# Side-chain swaps in a minibinder against a LytR/AlgR response regulator

The binder covers a patch on a Cyclobacterium response regulator of the LytR/AlgR family, where a helical stretch bearing leucines and aspartates meets neighboring loops. All structures and binding effects described here are computed predictions, and none has been measured.

Target sequence: MIRCLIIDDEPLAQDLLQDYLNDFPDIEVLGKFNDGFEAFKGIGELKPDLIFLDIEMPKITGFELLELLENPPKVIFTTAYDTYAIKAFELQAIDYLLKPFSKDRLAQAIQRVSIDEDNGSVTQSKMSKVREDIPKEGFLKRVVVKTGNKIEVLNASNIASFSADGDYVKINSDGKSYLKLGTMAYYEKMLDPQAFIRIHRSHLVNISTISKIEPYQKENYLIFLKDGAQLPVSKKGMVKLKKALRI

Starting minibinder, 93 residues: PSKERVLRILEEQKRAAGPDQARFLQRLMDFLRQFDDPSEVLFIAFVATQFLKKQAHAGRPLDDPRAARAFFSAQLDEDLARRLQEALGIAFQ

In silico complex, binder last:
Amino acid sequence: MIRCLIIDDEPLAQDLLQDYLNDFPDIEVLGKFNDGFEAFKGIGELKPDLIFLDIEMPKITGFELLELLENPPKVIFTTAYDTYAIKAFELQAIDYLLKPFSKDRLAQAIQRVSIDEDNGSVTQSKMSKVREDIPKEGFLKRVVVKTGNKIEVLNASNIASFSADGDYVKINSDGKSYLKLGTMAYYEKMLDPQAFIRIHRSHLVNISTISKIEPYQKENYLIFLKDGAQLPVSKKGMVKLKKALRI
Amino acid sequence: PSKERVLRILEEQKRAAGPDQARFLQRLMDFLRQFDDPSEVLFIAFVATQFLKKQAHAGRPLDDPRAARAFFSAQLDEDLARRLQEALGIAFQ
């Protein structure tokens, strides 16, 4: 018995998926949610084995929802747009269903749930099929964080810095600090390189928030942020920073 | 999900839409009234609204005959796709 949730802001999509799933006796639908905030709460309370997750939802996206889950269930994404397939692969989804999808296509995705014992690793053959057709995504414009039981949405332009903190990244925005599971490499890759510069192995900085740069000891530098933070700058980081500031 | 629920969802979507999308949705609702099977009504409504969503997202016209034929024929049998396209006021080519 696979216990699942349907998470989609389109009522017809929820109804169609429920109607199809009624023919799958090994599937139990525990609930249906139409936004990511309610879905986050529902996942914690109902503890499903599987979620059917719409990517484009109001408030927070399906990708942003998954970023908040420490132990995500198996995921089958649903979407009207084929542009998200690579990102779905990187997040190790079971499958990626392009709307409108047939009952047969759904059956194939469900079969993969039963075969996949490693929480939904996406195969290399699936990545190869989609890679040629993927349009470029833009840079991250917002970062969703969890503070206790609350979800907060941070605009990337208001973030001053990201700093490494073990398995977490410390995010400084509007005078507050947040911890989020993740890597510095991820944020360096997904943020606009014209706005955020990796100045140190442990620090990624929004150049608009730099107030000054000072020599520190011999060949090292410190940057000072508008919020008062002081961060070290590596030699490679200083080269990038001079280029970005045109100095 | 009942036929009445599908029509109610489409009506709500129409009320929130601009003039072109509202006309599309009204024609869709009128077309769906001839069908009695709730699963068929639901599937046709879902296919038609996904076409609407894709055209709007791409900034493309809702009455593009080639786009409509390609999209509907991929999901529906040929006779149903033609009848739907005609009901939506889109020339069949």
């Amino acid at each position: 018995m696979i216990r699942c949730l349907i998470i989609d802001d389109e009522p017809l999509a929820q109804d169609l998926l429920q109607d199809y799933l009624n023919d799958f006796p090994d599937i139990e639908v525990l609930g249906k949610f139409n936004d990511g905030f309610e879905a986050f709460k529902g996942i914690g309370e109902l503890k499903p084995d599987l979620i059917f997750l719409d990517i484009e939802m109001p408030k927070i996206t399906g990708f942003e929802l998954l970023e908040l889950l420490e132990n995500p269930p198996k995921v089958i994404f649903t979407t009207a747009y084929d542009t998200y397939a690579i990102k779905a692969f990187e997040l190790q989804a079971i499958d990626y269903l392009l709307k409108p999808f047939s009952k047969d296509r759904l059956a194939q995705a469900i079969q993969r749930v039963s075969i996949d014992e490693d929480n939904g690793s996406v195969t290399q053959s699936k990545m190869s099929k989609v890679r040629e057709d993927i349009p470029k995504e833009g840079f991250l414009k917002r970062v969703v964080v969890k503070t206790g039981n609350k979800i907060e949405v941070l605009n990337a332009s208001n973030i001053a810095s990201f700093s490494a903190d073990g398995d977490y990244v410390k995010i400084n925005s509007d005078g507050k600090s947040y911890l989020k599971l993740g890597t510095m490499a991820y944020y360096e890759k997904m943020l606009d390189p014209q706005a955020f510069i990796r100045i140190h192995r442990s620090h990624l900085v929004n150049i608009s928030t730099i107030s000054k740069i000072e020599p520190y000891q011999k060949e090292n530098y410190l940057i000072f942020l508008k919020d008062g933070a002081q961060l070290p700058v590596s030699k490679k980081g200083m080269v990038k920073l001079k280029k970005a500031l045109r100095i | 999900p009942s036929k009445e629920r599908v029509l109610r969802i489409l009506e709500e979507q129409k009320r929130a839409a601009g003039p072109d999308q509202a006309r599309f949705l009204q024609r869709l609702m009128d077309f769906l009234r001839q069908f009695d099977d709730p699963s068929e009504v639901l599937f046709i409504a879902f296919v038609a609204t996904q076409f609407l969503k894709k055209q709007a997202h791409a900034g493309r016209p809702l009455d593009d005959p080639r786009a409509a034929r390609a999209f509907f024929s991929a999901q529906l049998d040929e006779d149903l796709a033609r009848r739907l396209q005609e009901a939506l006021g889109i020339a069949f080519q």

The target's Pro11, Leu12, Ala13 and Leu16 form a nonpolar helical surface that continues onto a loop at Pro100 and Phe101. Around it lie acidic Glu10, Asp15 and Asp19, along with Tyr20, Tyr81 and Lys99. The binder lays helix 3 across this patch, with support from helices 1 and 4. Each mutant is made from, and compared with, the template, meaning the best design so far.

1. Binder leucine 10, which only grazes the target's Leu12 from helix 1, is changed to valine. The swap is predicted to be neutral and is not kept. Valine grazes the same residue, while binder Phe43 settles against target Leu16. Position 10 probably lies too near the edge for this trimming to matter.

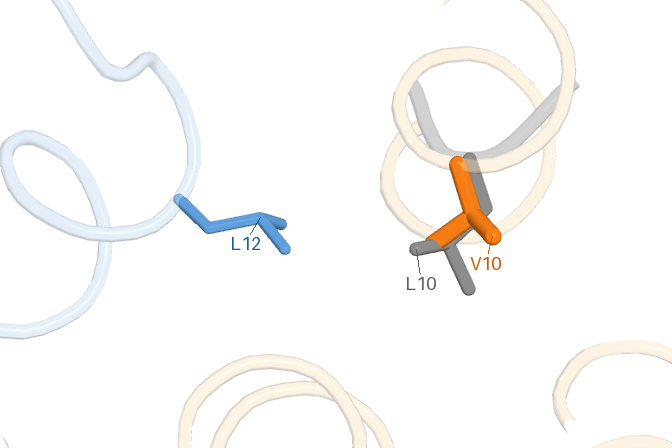
Leucine 10 to valine beside target Leu12, with the old side chain gray, the new one orange and the target blue. The close-ups each come from a single predicted structure, whose polar contacts are dashed; some don't hold up in repeat predictions, and the text doesn't count them.

2. Binder leucine 42, resting on the target's Asp15 and Leu16 from helix 3, is changed to tyrosine. Predicted affinity falls sharply, and the template stands. No reliable bound arrangement emerges, so the new contacts are unknown. The site may be closely fitted to leucine's branched, nonpolar shape.

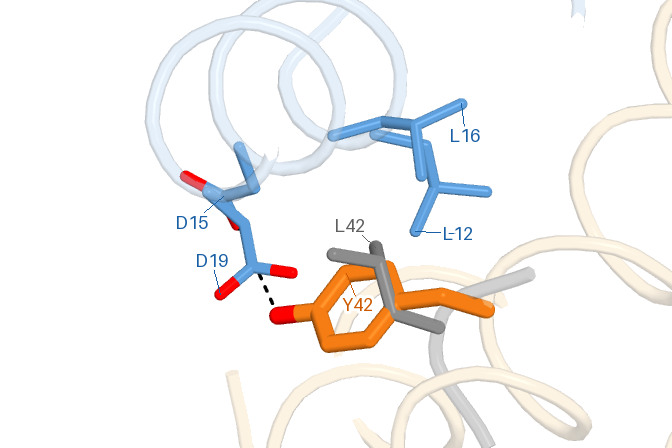
Leucine 42 to tyrosine, with target Leu12, Asp15, Leu16 and Asp19.

3. In helix 3, binder serine 39, hydrogen-bonded to the target's Asp19, is changed to histidine. This mutant is more likely to bind, by the model, and becomes the template. Histidine keeps the bond, while binder Pro1 loses touch with target Asp15. The longer side chain may meet the carboxylate at a better distance or angle.

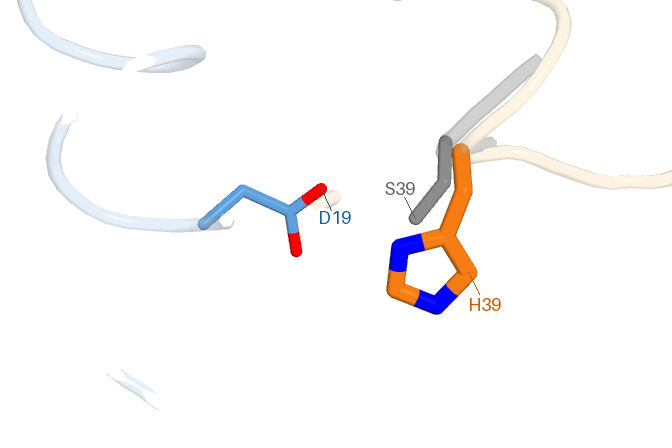
Serine 39 to histidine, beside target Asp19.

4. Two binder swaps come together: histidine 39 to serine, at the bond to target Asp19, and aspartate 77 to serine, at a loop position without lasting target contact. The mutant is expected to be a weaker binder, and neither swap is retained. Ser39 bonds to Asp19, binder Pro1 regains target Asp15, and Ser77 stays uninvolved. Given mutant 3, losing histidine is the likely cause.

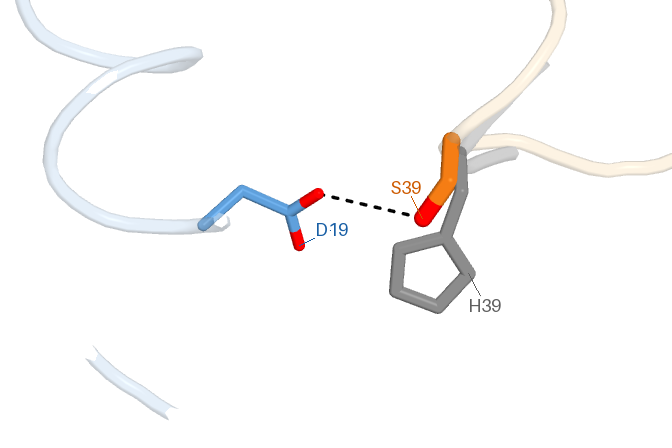
Histidine 39 to serine, beside target Asp19.

5. Binder glutamine 75, lying against the target's Pro100 from helix 4, is changed to methionine. Predicted affinity rises, and the swap joins the template. Methionine touches Pro100 and also reaches target Phe101 and Ser102. A flexible, nonpolar chain plausibly suits this loop better than an amide, which is costly to remove from water.

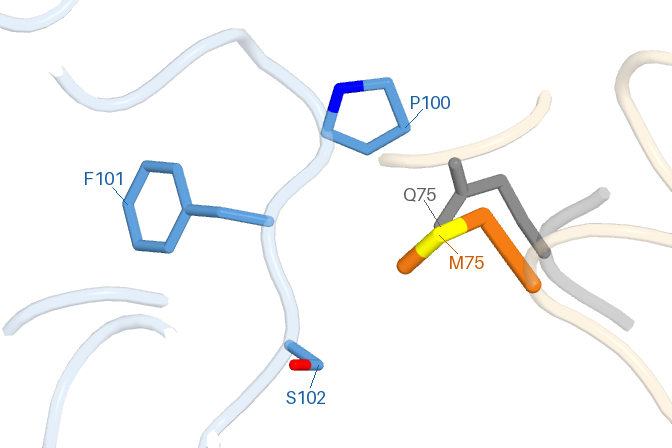
Glutamine 75 to methionine, with target Pro100, Phe101 and Ser102.

6. This mutant changes binder histidine 57 to asparagine and phenylalanine 71 to methionine. The old residues touch the target's Tyr81 and Pro100, respectively. Predicted affinity is about unchanged, so the template stays. Both contacts survive, and Asn57 adds a hydrogen bond to Tyr81. Each swap may be tolerated, or their effects may cancel.

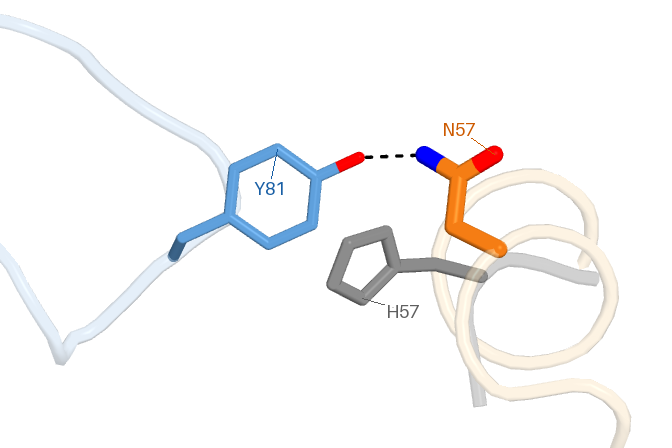
Histidine 57 to asparagine, beside target Tyr81.

7. Binder leucine 42, now touching the target's Asp15, Leu16 and Asp19, is changed to phenylalanine. By the model, the mutant is far less likely to bind, and it is set aside. It cannot be placed on the target with confidence. Since phenylalanine lacks tyrosine's hydroxyl, the bulk or shape of the ring is probably the difficulty in both cases.

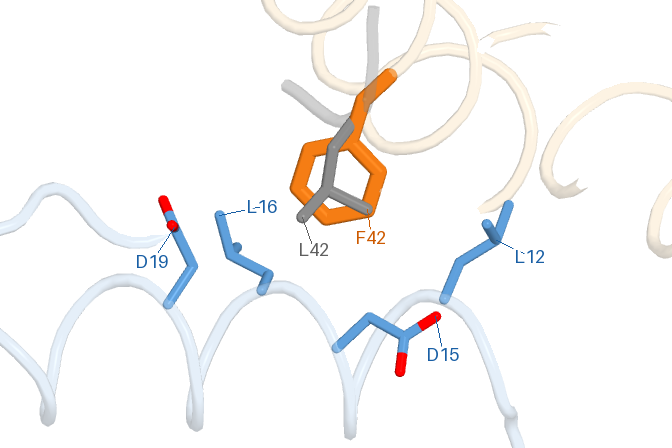
Leucine 42 to phenylalanine, with target Leu12, Asp15, Leu16 and Asp19.

8. In helix 1, binder arginine 5, which forms a salt bridge with the target's Asp15, is changed to histidine. The swap is predicted to be deleterious, and arginine stays. A hydrogen bond replaces the bridge, and binder Val6 loses contact with target Leu12. Shorter and mostly uncharged, histidine is probably a poorer partner for this aspartate.

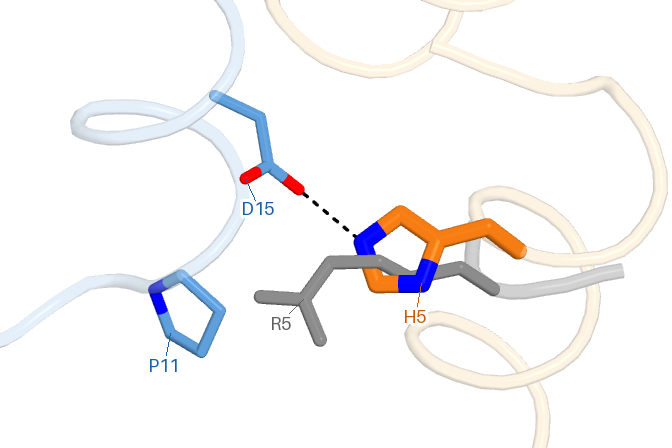
Arginine 5 to histidine, with target Pro11 and Asp15.

9. Binder valine 47, which meets the target's Pro100 from helix 3, is changed to isoleucine. Predicted affinity falls, and valine remains. Isoleucine touches the same proline, so the contacts do not explain the loss. There may be little room for an extra carbon.

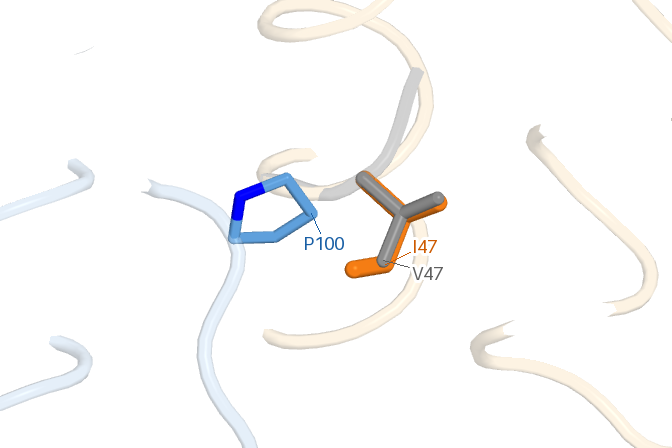
Valine 47 to isoleucine, beside target Pro100.

10. Binder phenylalanine 43, a helix 3 residue that brushes the target's Leu16 and Tyr20, is changed to aspartate. The mutant is less likely to bind, by the model, and is dropped. Asp43 gains a hydrogen bond to Tyr20, and binder Arg5 adds close contact with target Asp15. These gains may not repay the cost of putting a negative charge near a leucine on an already acidic helix.

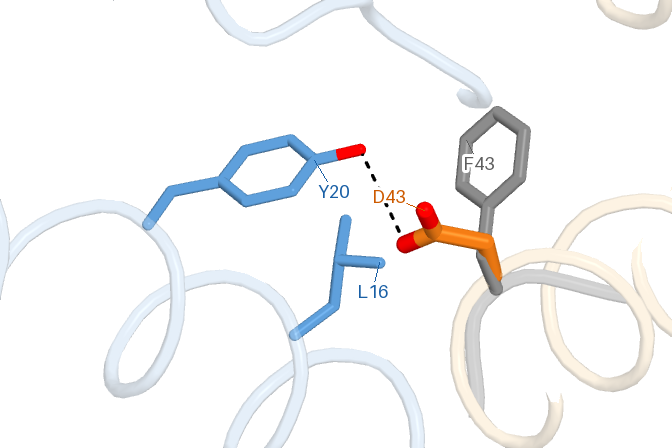
Phenylalanine 43 to aspartate, with target Leu16 and Tyr20.

11. The binder swaps are phenylalanine 46 to tryptophan and aspartate 77 to glycine. From helix 3, Phe46 spans the target's Leu12, Ala13, Leu16, Lys99 and Pro100, whereas Asp77 has no regular partner. The mutant is expected to be a much stronger binder, and both swaps enter the template. Tryptophan keeps the old contacts and adds target Phe101, while Gly77 remains outside the interface. The larger ring plausibly fills the space between the target's helix and loop more completely. However, neither swap is tested alone, and glycine could contribute by relaxing the binder's loop.

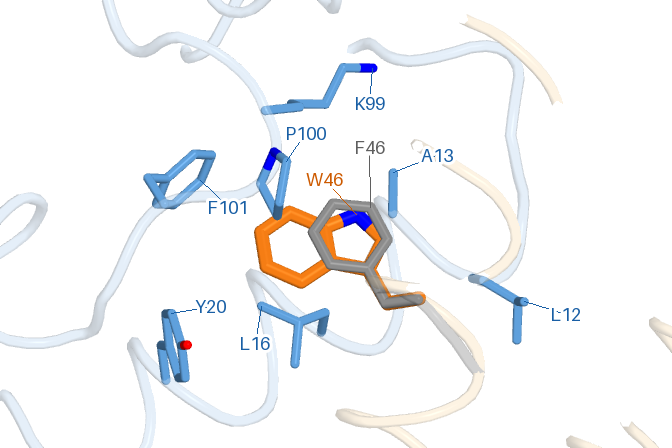
Phenylalanine 46 to tryptophan, with target Leu12, Ala13, Leu16, Tyr20, Lys99, Pro100 and Phe101.

12. Binder valine 6, set against the target's Leu12 from helix 1, is changed to isoleucine. The swap is predicted to be deleterious and is not adopted. Isoleucine still meets Leu12, but binder Pro1 moves from target Asp19 to Asp15, and binder Leu42 also loses Asp19. The added bulk may nudge the binder out of its seat.

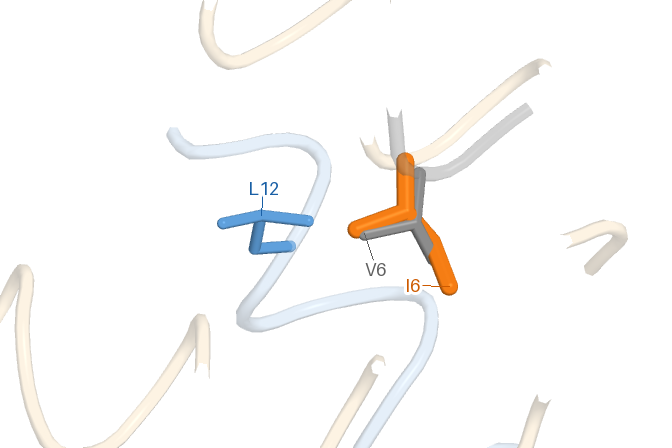
Valine 6 to isoleucine, beside target Leu12.

13. This mutant changes binder arginine 5 to aspartate, at the salt bridge with target Asp15, and phenylalanine 71 to arginine, at a contact with target Pro100. Predicted affinity falls steeply, leaving the template as it is. The modelled complex is too uncertain to interpret. Repulsion between Asp5 and Asp15, or a charge beside the nonpolar proline, could be responsible, but the effects cannot be separated.

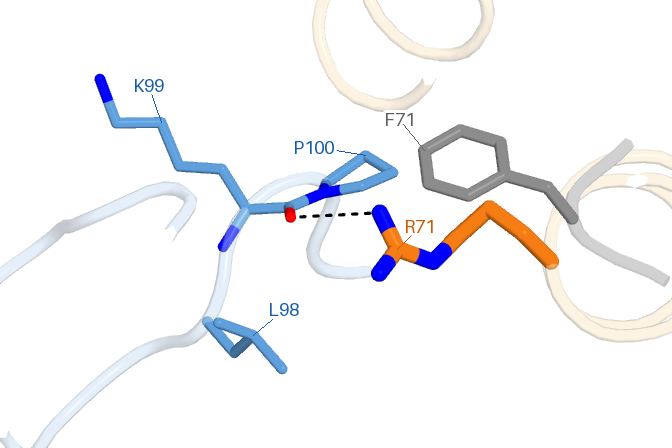
Phenylalanine 71 to arginine, with target Leu98, Lys99 and Pro100.

14. Binder histidine 57 is changed to glutamine, and methionine 75 to tyrosine. In the template, His57 touches the target's Tyr81, and Met75 its Pro100 and Phe101. The mutant is expected to be a far weaker binder and is discarded. Gln57 only skims Tyr81, and Tyr75 keeps Pro100 but loses Phe101. Binder Lys53 parts from target Ala80 and Tyr81, while binder Leu42 trades target Asp19 for Leu12. Such scattered changes suggest a shifted interface, which either swap could cause.

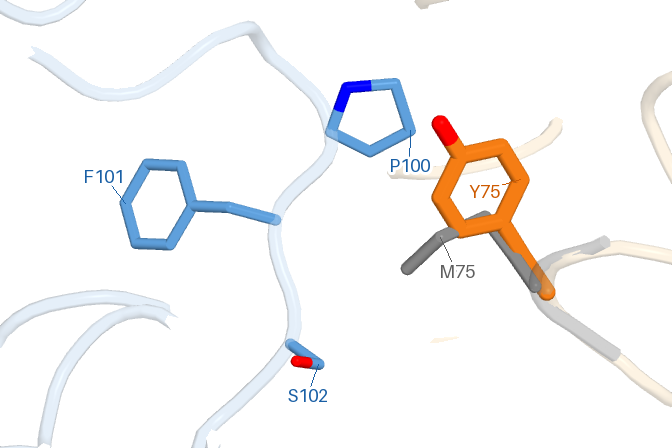
Methionine 75 to tyrosine, with target Pro100, Phe101 and Ser102.

15. Binder leucine 42, in contact with the target's Asp15, Leu16 and Asp19, is changed to lysine. The swap is predicted to be strongly deleterious, and leucine stays. Lysine still touches Asp15 and Leu16 and forms a salt bridge with Asp19, but binder Pro1 and His39 lose their interactions with that aspartate. The bridge apparently displaces existing partners while bringing charge to a site suited to a compact, nonpolar residue.

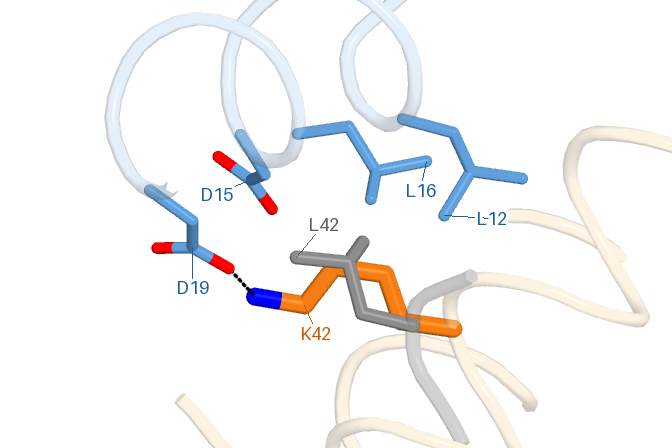
Leucine 42 to lysine, with target Leu12, Asp15, Leu16 and Asp19.

The best design overall is mutant 11, which carries serine 39 to histidine, phenylalanine 46 to tryptophan, glutamine 75 to methionine and aspartate 77 to glycine. Its predicted affinity is far above that of the starting design, and its interface is modelled with confidence.

Final sequence: PSKERVLRILEEQKRAAGPDQARFLQRLMDFLRQFDDPHEVLFIAWVATQFLKKQAHAGRPLDDPRAARAFFSAMLGEDLARRLQEALGIAFQ

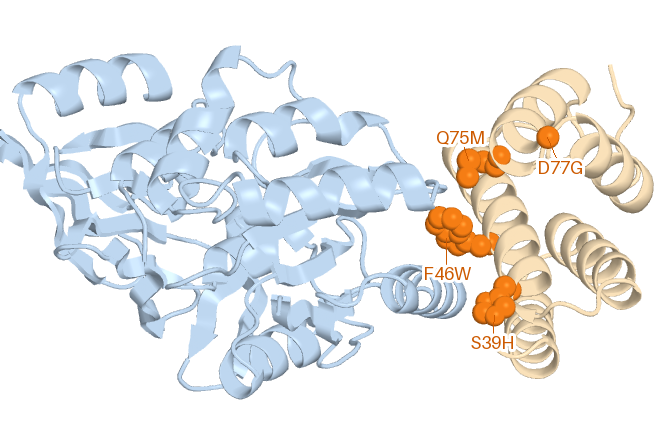
The final complex, with the target pale blue, the binder pale orange and the side chains that differ from the start as orange spheres.

Against this target, the predictions favor a closely fitted nonpolar center. Binder Trp46, tested only together with Gly77, spans the target's helix and its Pro100 loop. Leu42 covers target Leu16, flexible Met75 reaches target Pro100 and Phe101, and valine is preferred to isoleucine at binder positions 6 and 47. At the acidic rim, the predictions favor a positive Arg5 for target Asp15 and a hydrogen-bonding His39 for target Asp19. Binder Gln50 and Lys53 engage target Glu10, though their importance is untested.

The predictions disfavor aromatic rings or lysine at binder position 42, aspartate at 43, loss of arginine at 5, and the pairing of Gln57 with Tyr75. A new hydrogen bond or salt bridge does not ensure higher predicted affinity, and should be weighed against the contacts it displaces.